# Nanobody variants against a Bacillales HTH cro/C1-type domain-containing protein

Target, an HTH cro/C1-type domain-containing protein from Bacillales: MENMQLAQRIRAFRKLKGFTQQELAEKSGVSLALLGAVERGNRRADEQMLTKIAQCLGISLAELKSDL

Starting nanobody, numbered sequentially rather than by an antibody scheme: QVQLQESGGGLVQPGGSLRLSCAASGFTLRRYPMSWVRQAPGEGREWVSYISSEGGNTYYADSVKGRFTIARDNVKNTLYLLMDSLKSDDTAVYYCARLNMRGASDTIIGLLGVWGQGTQVTVSS

Folding the sequences together gives this model.
């Protein structure tokens, strides 16, 4: 999956949940700097990070990654 | 093949209730995240509600929280939107839509790939 495609999906689902980047970072345990870079498409998110994000957003990892 | 068909719209008084149905064919509804979207005359599409795949966490736009409920019946392969305490601002065509499996967008509406034809809801005194 391309970094920008995943970045867009993370942003869409974060907005769905109503979280700011800061709120998502705090709740998922991912640093704000790393989350910001991932959401800009400037850094690759590994599966462990994506699992934490999906759990906080209340969706499956497959929903987040478009692997359904 | 893959199709969504909405029904249950109509004319209702403010404070009234409606239940919209969305019959799915050509795919198993439970396996896909689903959404309701509405479009008022002369306006863009507004996301209303979302239900995750399988057991389904639900999400609502602030404008409908506490008044609308998204639900699905896996036996009937049908999605529902239960609308209570309707207001004139709820007047719109309501669409059900399925999440695009390979979509990329920074909005939920942009991730939706299969759409129904819509059902009109009119809230008028």

All structures and binding changes were computed by structure prediction, not measured.

## The CDR2 and CDR3 contact surfaces

Trial 1 applied p.Tyr59Leu + p.Ile108Tyr to the starting design, the initial reference, and predicted binding went down. Binder Tyr59 had packed against target Leu16 and Lys17 and hydrogen-bonded to the backbone of Leu57 and Gly58, which a leucine side chain cannot do. Binder Ile108 had rested on target Ala12, Phe13 and Leu16, where tyrosine may have been too bulky. Either edit could have caused the loss.

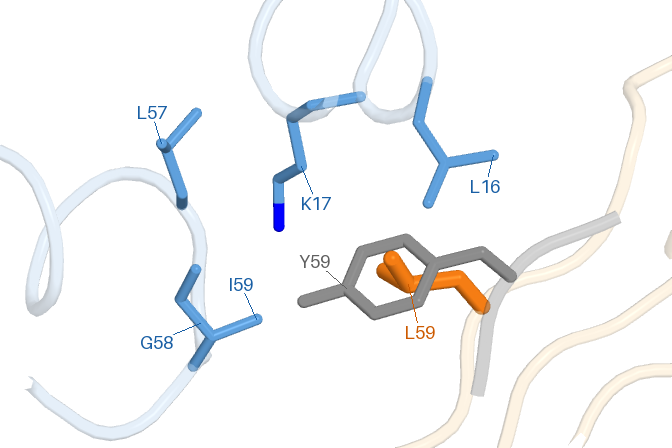
The edit p.Tyr59Leu near target Leu16, Lys17, Leu57 and Gly58, with the old side chain gray, the new one orange and target residues blue. Only one of the repeated predictions is pictured each time, with dashes for its possible hydrogen bonds; only those that persist from model to model count as bonds in the text.

In trial 2, p.Asn57Leu gave a poorer predicted binder than the reference. Binder Asn57 had hydrogen-bonded to the backbone of target Gly58. The variant could not be placed reliably, but leucine probably left this loop backbone without a polar partner.

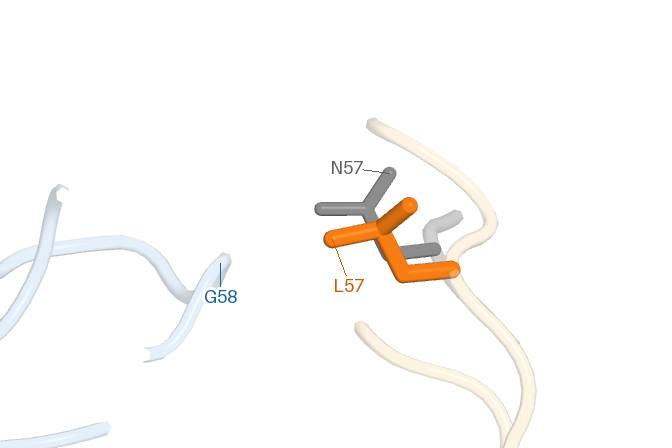
The edit p.Asn57Leu beside target Gly58.

When trial 3 introduced p.Leu111Asp, modelled binding declined sharply. Binder Leu111, in CDR3, had lain against Arg9 and Phe13 on a target helix. Although aspartate can pair with arginine, the result suggested that this site needed nonpolar packing and tolerated a charge beside the aromatic ring poorly.

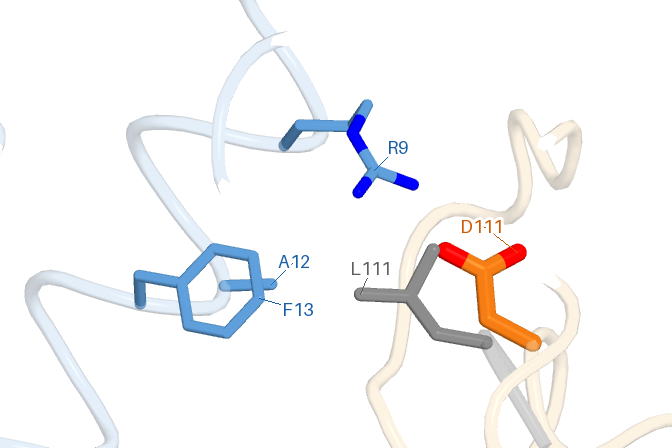
The edit p.Leu111Asp, overlaid on the reference pose, with target Arg9, Ala12 and Phe13.

Predicted affinity after p.Ser52Gln + p.Gly103Trp + p.Ser105His, in trial 4, stood below that of the reference. Binder Ser52 had hydrogen-bonded to target Glu63, and the binder's Gly103 backbone to target Arg9, while binder Ser105 was peripheral. Larger side chains may have obstructed these close polar approaches, though no dependable structure confirmed it.

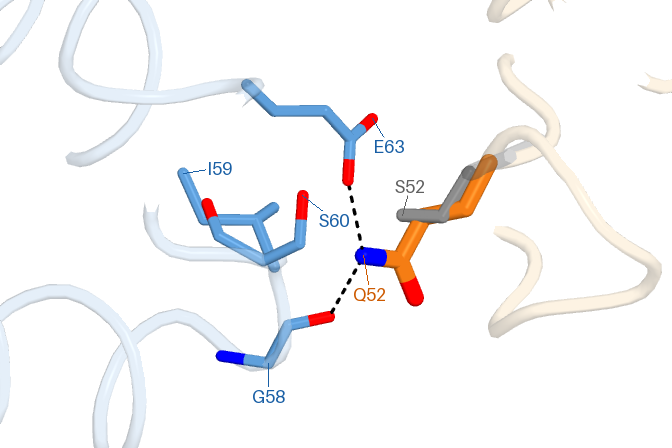
The edit p.Ser52Gln near target Ser60 and Glu63.

Under p.Pro33Lys + p.Ser52Asn + p.Leu111Gly, in trial 5, computed affinity moved steeply downward. Binder Pro33, in CDR1, and Ser52 had both contacted target Glu63. Glycine at binder position 111 removed the side chain that had covered target Arg9 and Phe13, a likely cost given trial 3, although its share was not isolated.

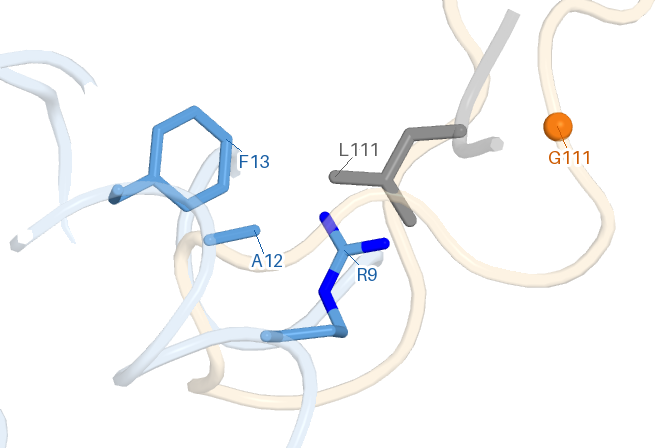
The edit p.Leu111Gly, overlaid on the reference pose, with target Arg9, Ala12 and Phe13.

With p.Tyr50Val + p.Met101Thr + p.Asp106Gln, in trial 6, predicted binding got much worse. Binder Tyr50 had packed against target Phe13 and Leu16 while hydrogen-bonding to Glu63, a double role beyond valine. Binder Met101 had leaned on target Leu68, and binder Asp106 had formed a salt bridge with target Arg11 that neutral glutamine could not retain. Any of these changes may have contributed.

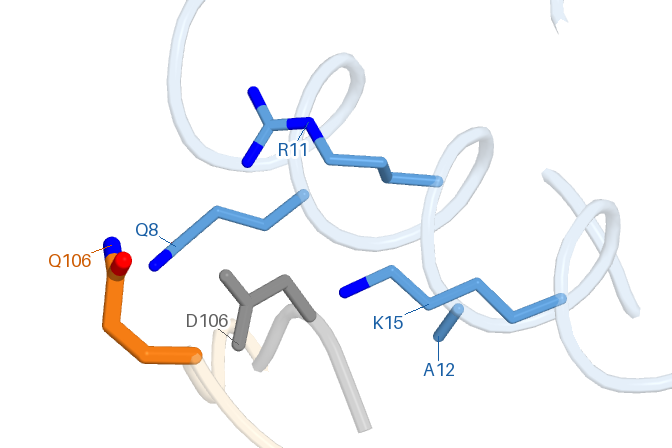
The edit p.Asp106Gln, overlaid on the reference pose, with target Gln8, Arg11 and Lys15.

Trial 7 made p.Tyr50Leu + p.Ser52Arg, and modelled binding went far down. Both edits removed hydroxyl groups that had hydrogen-bonded to target Glu63. Arginine offered a complementary charge, but perhaps could not fit where serine had sat. The variant's own contacts remained uncertain.

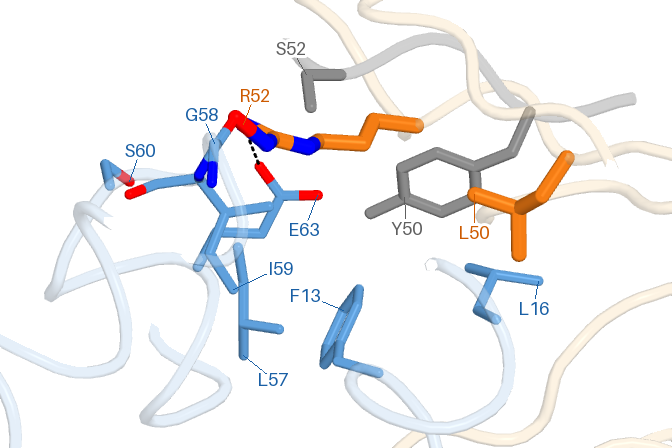
The edits p.Tyr50Leu + p.Ser52Arg with target Phe13, Leu16 and Glu63.

## The rim near the target's loops

In trial 8, p.Ser53Thr + p.Thr107Ala gave a much poorer predicted binder than the reference. Binder Ser53 had only grazed target Ser60 and Glu63, and binder Thr107 had scarcely reached target Ala12. Such light contacts did not explain so large a loss.

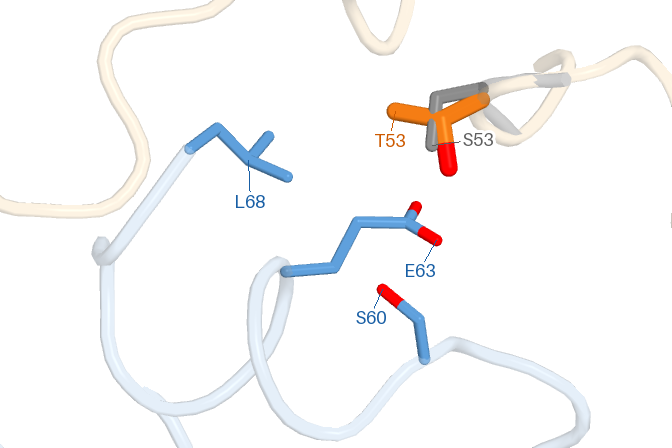
The edit p.Ser53Thr, overlaid on the reference pose, with target Ser60, Glu63 and Leu68.

When trial 9 introduced p.Ser53Gly + p.Met101Pro, predicted binding improved, and this variant replaced the starting design as the reference. Binder Gly53 only brushed target Glu63. Binder Pro101 kept the backbone hydrogen bond to target Ser66 but gave up the packing on Leu68, and binder Arg102 lost its own bond to that serine. The contacts alone did not account for the gain. Proline may have stiffened CDR3, or glycine may have eased the fit of CDR2.

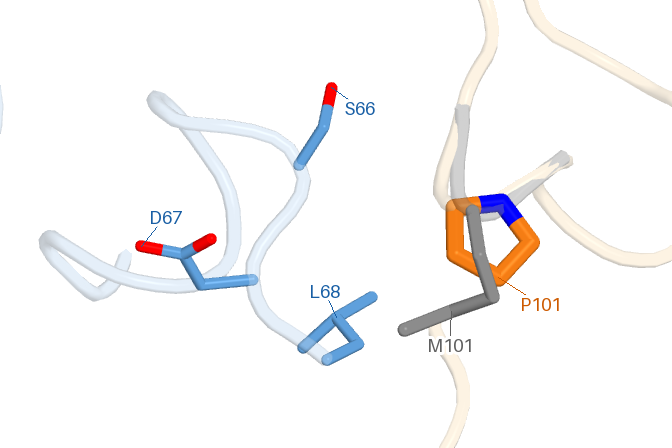
The edit p.Met101Pro beside target Ser66, Asp67 and Leu68.

Computed affinity after p.Gly55Leu, in trial 10, stood far above that of the reference, and the edit was carried forward. Binder Gly55 had made no steady contact, whereas leucine packed against Ile59 and Ser60 in a target loop. The added nonpolar surface probably explained the gain, which came even though binder Asp106 lost its salt bridge with target Arg11.

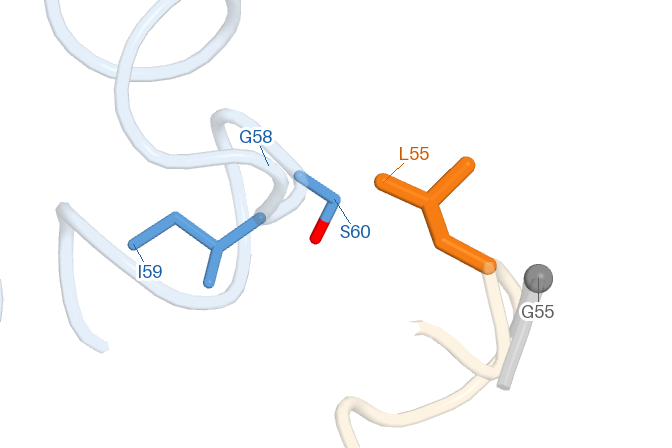
The edit p.Gly55Leu beside target Gly58, Ile59 and Ser60.

## Along the target's N-terminal helix

Under p.Leu99Tyr + p.Ser105Leu + p.Asp106Tyr, in trial 11, predicted affinity moved sharply downward. Where binder Leu99 had made only glancing contacts, tyrosine packed against target Arg9 and Leu68 and hydrogen-bonded to Arg9 and the Glu63 backbone. However, binder Leu105 found no steady partner, and binder Tyr106, though still against target Gln8 and Arg11, lacked the backbone hydrogen bond that aspartate had made to Lys15. Binder Ile108 also left target Phe13. The new contacts apparently could not offset these losses.

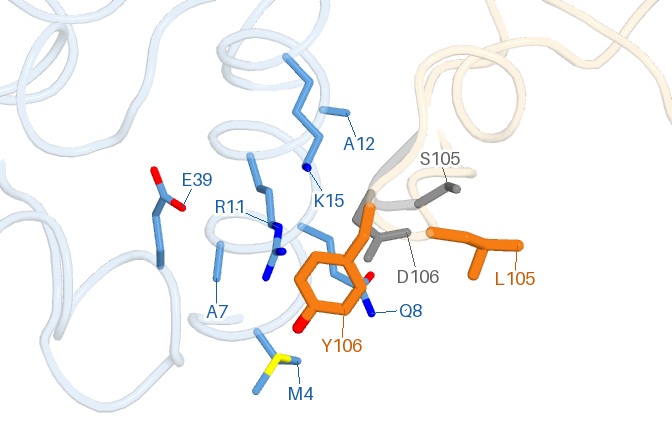
The edits p.Ser105Leu + p.Asp106Tyr with target Gln8, Arg11, Ala12 and Lys15.

With p.Tyr59Arg + p.Pro101Leu + p.Arg102Tyr, in trial 12, modelled binding got much worse. No trustworthy arrangement emerged, but arginine replaced a ring that had lain on target Leu16 and Lys17, possibly bringing like charges together. Leucine also removed the proline constraint from the binder segment facing target Ser66, which binder Arg102 had only skimmed.

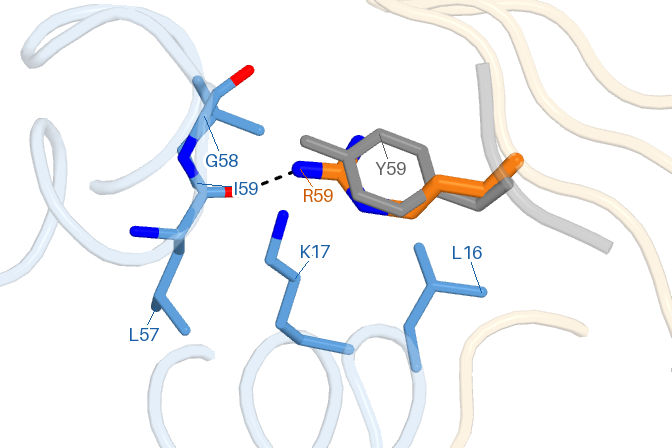
The edit p.Tyr59Arg near target Leu16, Lys17, Leu57 and Gly58.

Trial 13 made p.Gly103Leu + p.Asp106Ala + p.Leu111Val, and predicted binding went down steeply. Leucine added bulk where the binder backbone had met target Arg9. The other edits shortened side chains that had packed against target Gln8 and Arg11, and against Arg9 and Phe13, respectively. Crowding and lost packing were both plausible causes.

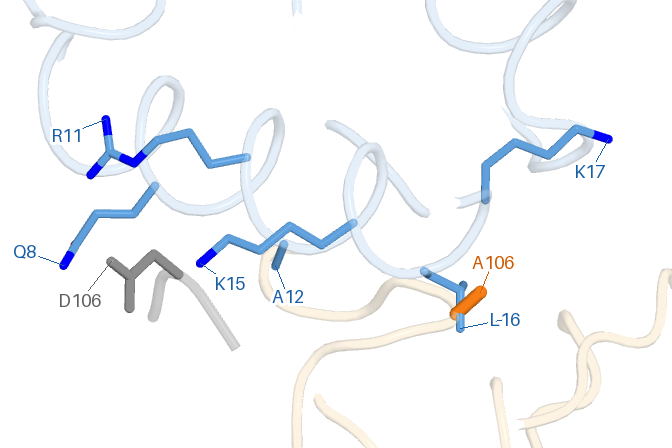
The edit p.Asp106Ala, overlaid on the reference pose, with target Gln8, Arg11 and Lys15.

In trial 14, p.Tyr59Trp + p.Ser105Lys + p.Asp106Pro gave a far poorer predicted binder than the reference. Binder Trp59 spread over target Leu16, Lys17, Gly58 and Ile59 but lost tyrosine's hydrogen bonds to the loop backbone. Binder Pro106 kept contact with target Gln8 while losing Arg11 and Lys15, and binder Lys105 stayed peripheral. Broader packing seemed a poor substitute for the lost interactions.

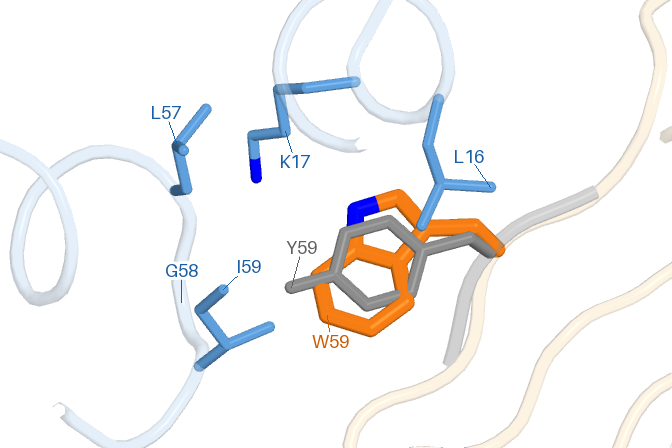
The edit p.Tyr59Trp near target Leu16, Lys17, Gly58 and Ile59.

When trial 15 introduced p.Tyr59Val + p.Leu111Phe, computed binding declined greatly. Valine lacked both the ring and the hydroxyl with which binder Tyr59 had bridged the target's helix and loop. Phenylalanine kept binder position 111 nonpolar but may have been too large beside target Arg9 and Phe13. The two effects could not be separated.

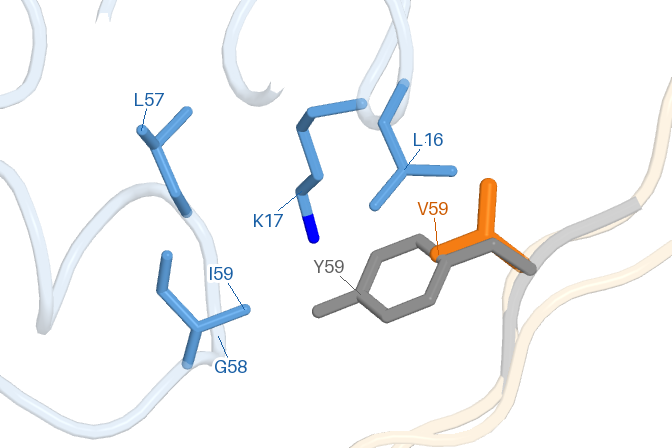
The edit p.Tyr59Val, overlaid on the reference pose, with target Leu16, Lys17, Leu57 and Gly58.

## The target's C-terminal segment

Predicted affinity after p.Pro33Gly + p.Leu55Ile + p.Thr107Asn, in trial 16, stood above that of the reference, and all three edits were kept. Binder Ile55 preserved the packing on target Ile59 and Ser60, while binder Gly33 and Asn107 made only faint contacts. Elsewhere, binder Tyr32 met target Leu68, binder Leu99 met target Phe13, and the binder's Gly53 backbone hydrogen-bonded to target Glu63. In exchange, binder Asp106 left target Gln8, and binder Ile108 left target Ala12 and Phe13. The gain may have reflected this resettling of the interface.

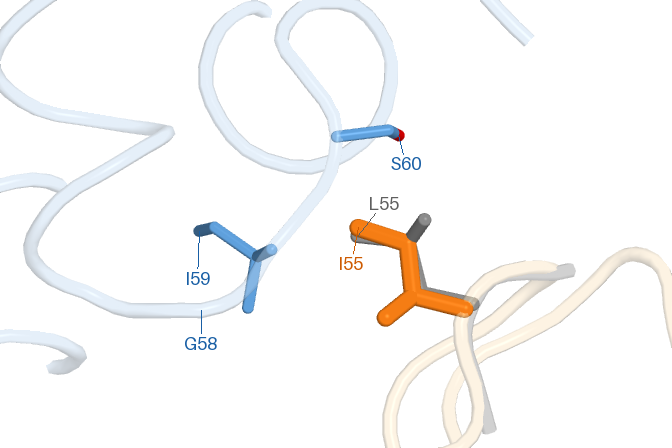
The edit p.Leu55Ile beside target Gly58, Ile59 and Ser60.

Under p.Ile55Arg + p.Pro101Phe + p.Asn107Asp, in trial 17, modelled affinity moved downward. Binder Arg55 lost the packing on target Ile59 and Ser60, and binder Asp107 remained marginal. Binder Phe101 gained packing on target Ala62 and Glu63 and a backbone hydrogen bond with Asp67, but neither it nor binder Tyr32 now packed against target Leu68. The lost nonpolar contacts may have outweighed the additions.

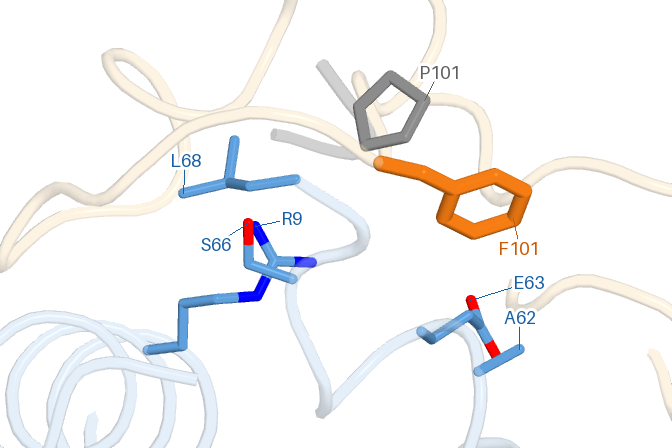
The edit p.Pro101Phe with target Ala62, Glu63, Ser66 and Leu68.

## The whole interface

The best design was that of trial 16, predicted to bind far better than the start. It carried p.Pro33Gly + p.Ser53Gly + p.Gly55Ile + p.Met101Pro + p.Thr107Asn.

Final nanobody: QVQLQESGGGLVQPGGSLRLSCAASGFTLRRYGMSWVRQAPGEGREWVSYISGEIGNTYYADSVKGRFTIARDNVKNTLYLLMDSLKSDDTAVYYCARLNPRGASDNIIGLLGVWGQGTQVTVSS

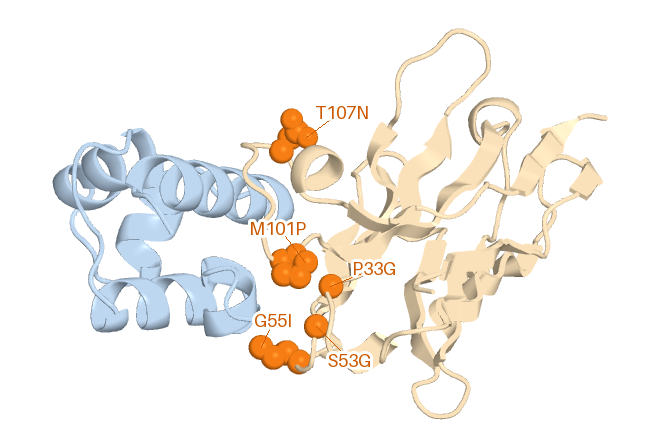
The final complex, with the target pale blue, the binder pale orange and side chains that differ from the start as orange spheres.

The predictions favored a binder that covered the target's helical Ala12, Phe13 and Leu16 with nonpolar surface, supplied by binder Trp47, Tyr50, Tyr59, Leu99, Ile108 and Leu111. They also favored leucine or isoleucine at binder position 55, against target Ile59 and Ser60, with leucine giving the only gain traced to a single edit.

Around this core, the preferred designs kept hydroxyl-bearing residues at binder positions 50 and 52 near target Glu63, and binder Asn57 and Tyr59 for hydrogen bonds to the target's loop backbone. Binder Gly53, Pro101, Gly103 and Asp106 offered their own backbones to target Glu63, Ser66, Arg9 and Lys15, respectively.

Single edits argued against aspartate at binder position 111 and leucine at 57. Less directly, combined edits argued against replacing binder Tyr50, Tyr59 or Asp106, resizing Leu111, enlarging positions 52, 53 or 103, or placing a charge at 55.